Designing a minibinder for Xanthocytophaga dCTP deaminase

How can a small helical protein grip a surface where charged and polar side chains lie among prolines, isoleucines and a phenylalanine? Covering nonpolar groups is generally favourable, but polar groups stripped of water need new partners. This is the problem posed by a site of strands and loops on the dUMP-forming dCTP deaminase of Xanthocytophaga. Every structure and binding outcome described here comes from computation, not experiment.

Target sequence: MILSGLEIRKQLNKTIFIEPYSETQLNPNSYNLKLHHELLVYDGPELDMRKPNPASKLVIPEDGLLLEPGKLYLGRTIEHTRTDAYVPMLEGRSSIGRLGLFVHVTAGFGDVGFNGFWTLEMFCIHPLRIYAGVEICQIFYHAVEGEYEVYSSGKYQNNQGIQPSLLYKDFEKK

Starting minibinder: NEEEYQEQYELAKSVVEVVLYELGEHKKITNKEFFARSKELAAKVMEKVIAKGGPADYAELKELAEEVVEENR

The binder's 73 residues present three helices to the site. Each variant is compared with the baseline, the best design up to that point.

1. True or false: Tyr21Met, in the binder's first helix, is predicted to boost affinity. False; predicted affinity falls steeply. Tyr21 rests against the target's Pro20 and Ile78, whereas the methionine variant has no reliably modelled complex. A flexible chain probably cannot replace the broad face that a ring offers these nonpolar residues.

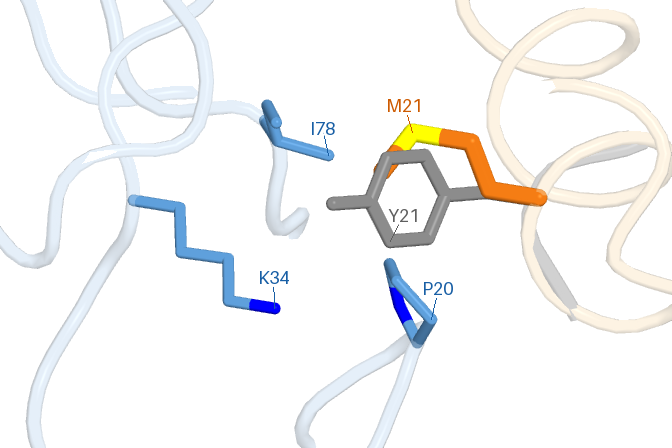
Tyr21Met laid onto the earlier pose near target Pro20, Lys34 and Ile78, with the old side chain gray, the new one orange and target residues blue. These views use one predicted model apiece and draw its polar contacts as dashes; the discussion ignores those that don't recur across predictions.

2. Is Glu17Arg, also in the first helix, expected to be harmful or helpful to the complex? Very harmful. Glu17 hydrogen bonds to the target's His36, and with arginine no dependable binding arrangement emerges. Carboxylate can accept a hydrogen bond while arginine's side chain only donates, so the pairing is probably lost.

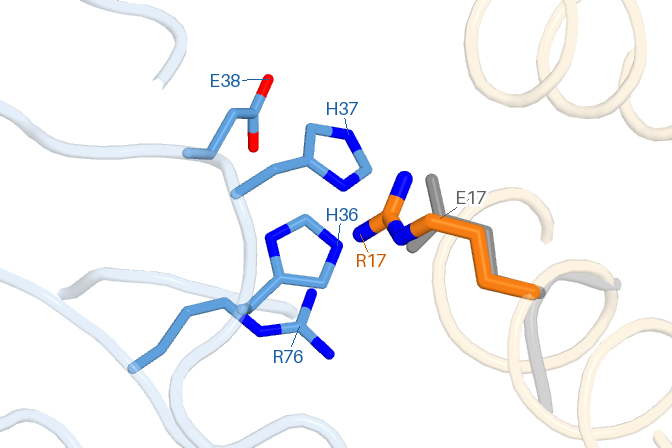
Glu17Arg laid onto the earlier pose near target His36, His37, Glu38 and Arg76.

3. Explain whether the first-helix Val18Ala variant gains or loses predicted affinity compared with the baseline. It loses a great deal. Val18 nestles against the target's Glu19, Pro20 and Phe117, but the alanine variant cannot be placed with confidence. Removing two methyl groups plausibly leaves a gap in this packing.

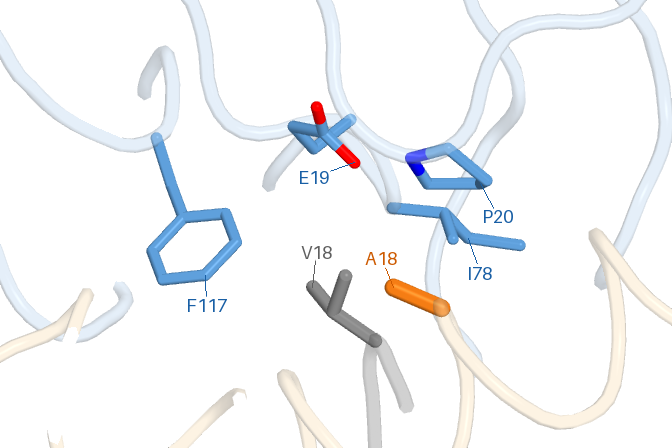
Val18Ala with target Glu19, Pro20, Ile78 and Phe117.

4. Pick the right word for the modelled binding of Glu10Phe, early in the first helix: stronger or weaker? Weaker. Glu10 only grazes the target's Gln160. Phenylalanine lies against both Asn159 and Gln160, but the binder sits differently, so the added contact may come at the expense of the fit elsewhere.

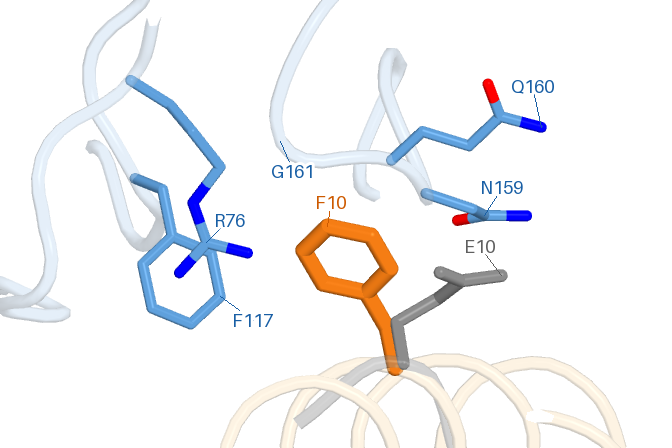
Glu10Phe with the old binder laid onto the new pose, near target Arg76, Phe117, Asn159, Gln160 and Gly161.

5. Comment on whether Glu10Arg favours or disfavours predicted binding. It strongly disfavours binding, leaving no trustworthy model of the complex. Glutamate's faint contact with the target's Gln160 does not explain so large an effect. Both replacements at this position remove a negative charge and add bulk, and either could matter.

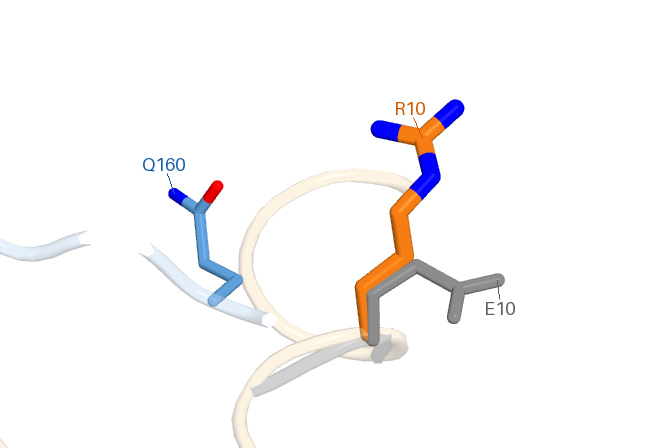
Glu10Arg laid onto the earlier pose near target Gln160.

6. True or false: Leu11Met, in the first helix, would raise computed affinity. False; it drops sharply. Leu11 leans on the target's Gln160, while the methionine variant finds no convincing placement. The side chains are similar in size and both nonpolar, so shape or flexibility may be responsible.

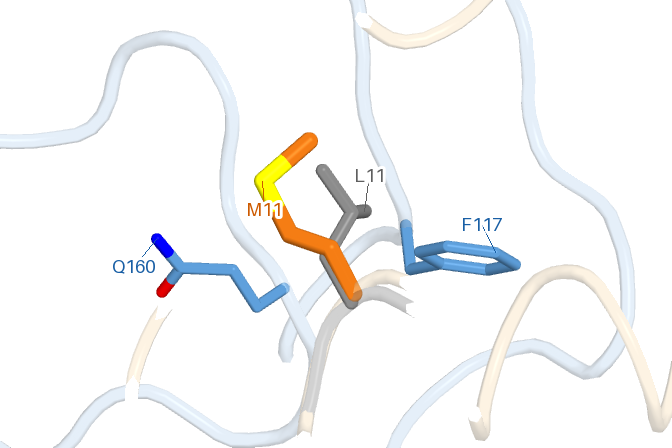
Leu11Met laid onto the earlier pose near target Phe117 and Gln160.

7. Is Leu11Phe predicted to harm or help the complex? It helps, and this variant becomes the baseline. Where leucine meets the target's Gln160, phenylalanine reaches the target's Phe117. The binder's Ser14 loses its hydrogen bond to the Gln160 backbone, but the aromatic contact apparently outweighs that. A rigid ring may supply a packing surface that neither leucine nor methionine can.

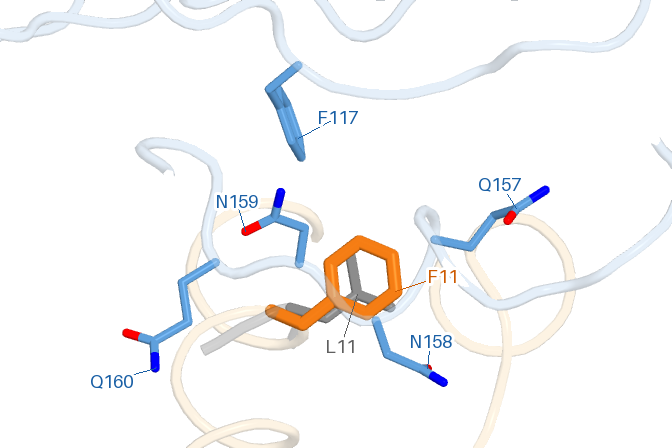
Leu11Phe with target Phe117, Gln157, Asn158, Asn159 and Gln160.

8. Does the first-helix mutation Tyr21Leu gain or lose modelled affinity against the baseline, which now carries Phe11? It loses heavily. Tyrosine covers the target's Pro20 and Ile78, but the binder shifts in this variant and leucine meets His37 and Val59 instead. Together with the methionine result, this suggests that nonpolar character alone is insufficient at position 21.

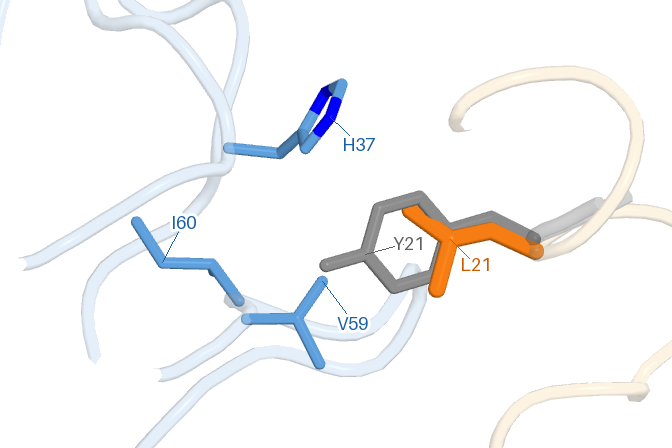
Tyr21Leu with the old binder laid onto the new pose, near target His37, Val59 and Ile60.

9. Is the predicted binding of Asn31Tyr, in the second helix, stronger or weaker? Stronger, and Tyr31 joins Phe11 in the baseline. Asparagine touches only the target's Glu62. Tyrosine lies against Pro61, Glu62 and Ala132 and hydrogen bonds to the backbone of Ile60. A ring with a polar tip seems well suited to loops that offer both carbon surface and an available backbone partner.

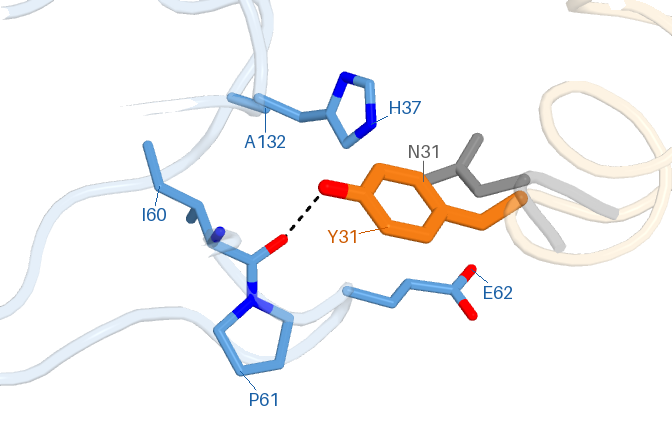
Asn31Tyr with target His37, Ile60, Pro61, Glu62 and Ala132.

10. Comment on whether Phe35Tyr, also in the second helix, is expected to favour or disfavour binding. It does neither, and the baseline keeps Phe35. Both rings rest on the target's His37. The added hydroxyl makes no new hydrogen bond to the target, which probably explains why so little changes.

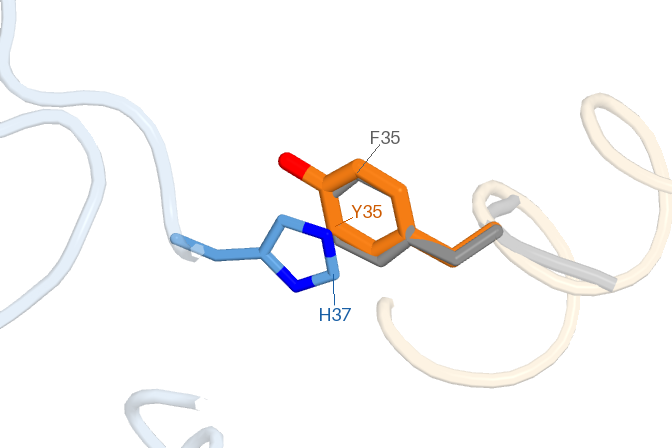
Phe35Tyr with target His37.

11. True or false: Tyr31Lys would improve the binder's predicted affinity. False; affinity goes down. Lysine retains contact with the target's Glu62 but gives up tyrosine's packing on Pro61 and Ala132 and its hydrogen bond to the Ile60 backbone. Although lysine and glutamate carry opposite charges, no salt bridge appears to offset these losses.

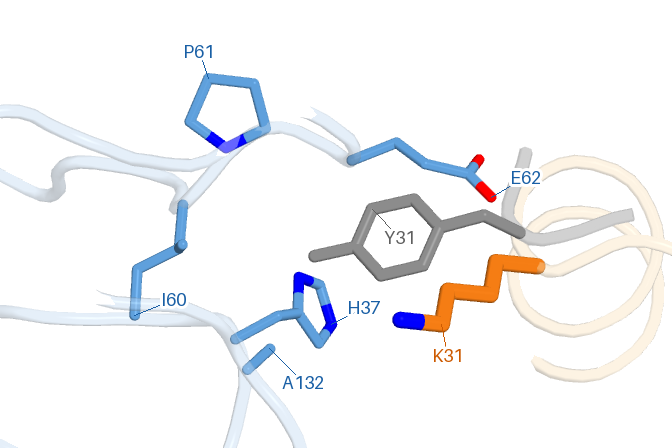
Tyr31Lys with target His37, Ile60, Pro61, Glu62 and Ala132.

12. Is Tyr31Leu harmful or helpful to the modelled complex? Harmful. Leucine touches the target's Glu62 and hydrogen bonds to it through its own backbone, but tyrosine's contacts with Ile60, Pro61 and Ala132 disappear. Like asparagine and lysine, leucine engages only Glu62, suggesting that tyrosine's advantage lies in its wider coverage.

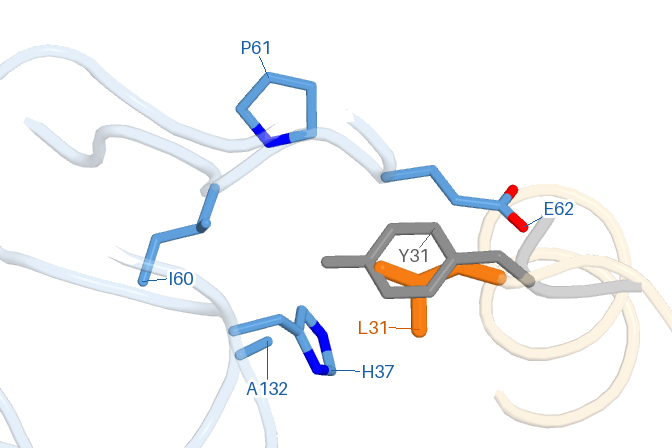
Tyr31Leu with target His37, Ile60, Pro61, Glu62 and Ala132.

13. Explain whether Glu17Arg gains or loses computed affinity when the baseline includes Phe11 and Tyr31. It loses a great deal, as before. The glutamate that bonds to the target's His36 is gone, and no reliable complex is found. Better contacts elsewhere apparently cannot compensate.

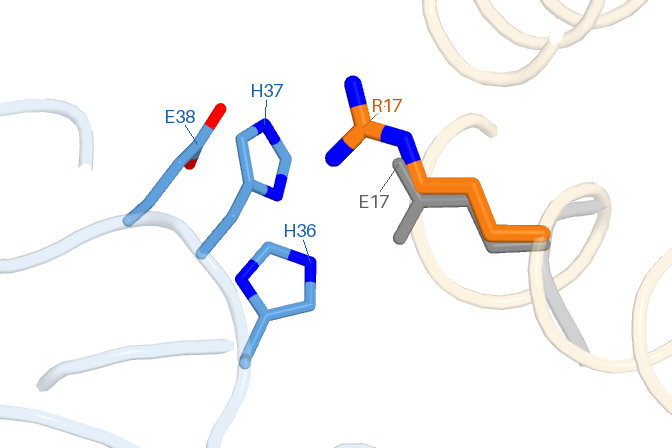
Glu17Arg laid onto the earlier pose near target His36, His37 and Glu38.

14. Pick the word for the expected binding of Glu17Tyr: stronger or weaker? Much weaker. Without glutamate's hydrogen bond to the target's His36, the binder's placement is again uncertain. Since tyrosine is neutral, arginine's positive charge is unlikely to be the whole problem. Both replacements are bulkier and lack the carboxylate.

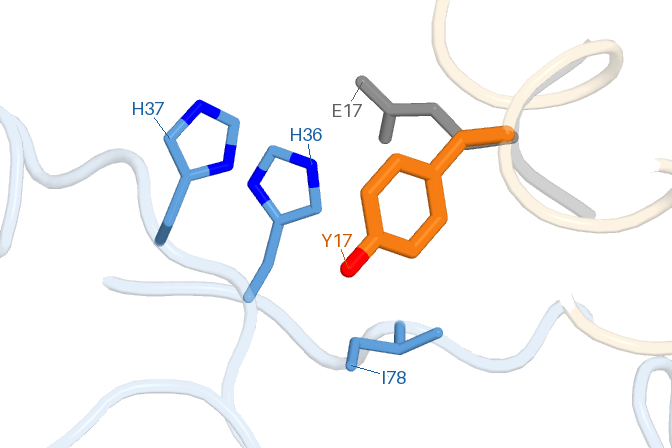
Glu17Tyr laid onto the earlier pose near target His36, His37 and Ile78.

15. Does Ser14Asn, in the first helix, favour or disfavour predicted binding? Neither, so Ser14 stays. Both residues hydrogen bond to the target's Arg76 and touch its Phe117. Asparagine also presses against Arg76 and bonds to the Gln160 backbone, while the binder's Glu17 gains a salt bridge to Arg76. However, the binder's Phe11 loses contact with Phe117, and the gains and loss seem to cancel.

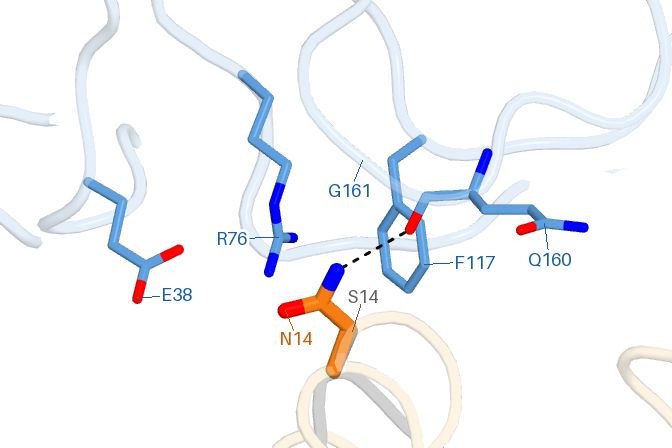
Ser14Asn with target Glu38, Arg76, Phe117, Gln160 and Gly161.

16. True or false: Tyr58Leu, in the third helix, is predicted to strengthen binding. False; it weakens greatly, with no credible arrangement of the complex. Tyr58 hydrogen bonds to the target's Glu19 and lies against His80. Leucine has neither hydroxyl nor ring, and this variant cannot tell us which loss matters more.

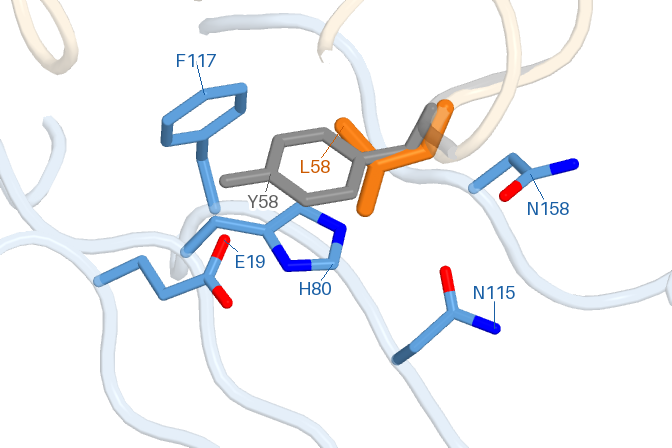
Tyr58Leu laid onto the earlier pose near target Glu19, His80, Asn115, Phe117 and Asn158.

The best design overall is Leu11Phe + Asn31Tyr. Its interface is modelled with confidence, and its predicted binding is far better than that of the starting design.

Final minibinder: NEEEYQEQYEFAKSVVEVVLYELGEHKKITYKEFFARSKELAAKVMEKVIAKGGPADYAELKELAEEVVEENR

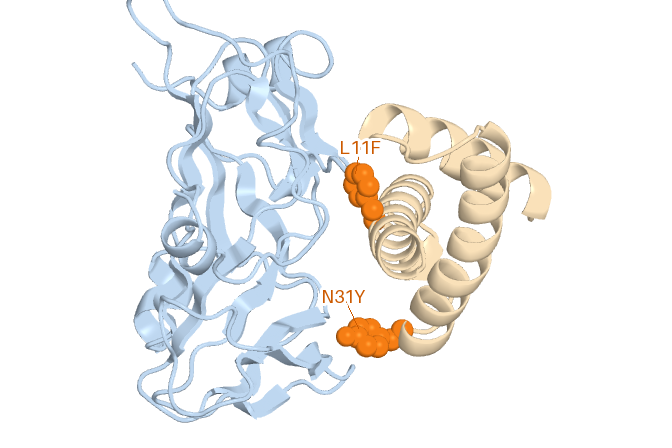
The whole final complex, with the target pale blue, the binder pale orange and the Leu11Phe + Asn31Tyr side chains as orange spheres.

What does this target want from a binder? In the first helix, the predictions favour a close-fitting nonpolar group: Phe11 against the target's Phe117 and Gln160, Val18 against its Glu19, Pro20 and Phe117, and Tyr21 across its Pro20 and Ile78. Alongside these, they favour glutamate at binder position 17 for the target's His36, and accept serine or asparagine at 14 for its Arg76.

In the other helices, they favour tyrosines that both pack and hydrogen bond: Tyr31 at the target's Ile60, Pro61, Glu62 and Ala132, and Tyr58 at its Glu19 and His80. Either phenylalanine or tyrosine serves at binder position 35, against the target's His37. The final model also has salt bridges from binder Lys13 to target Glu38 and from binder Lys62 to target Glu19, though no variant tests them.

The predictions argue against trading the rings at binder positions 21, 31 and 58 for nonaromatic side chains, placing methionine at 11, shrinking Val18, or replacing Glu10 or Glu17 with bulkier residues, even though Glu10 makes little direct contact.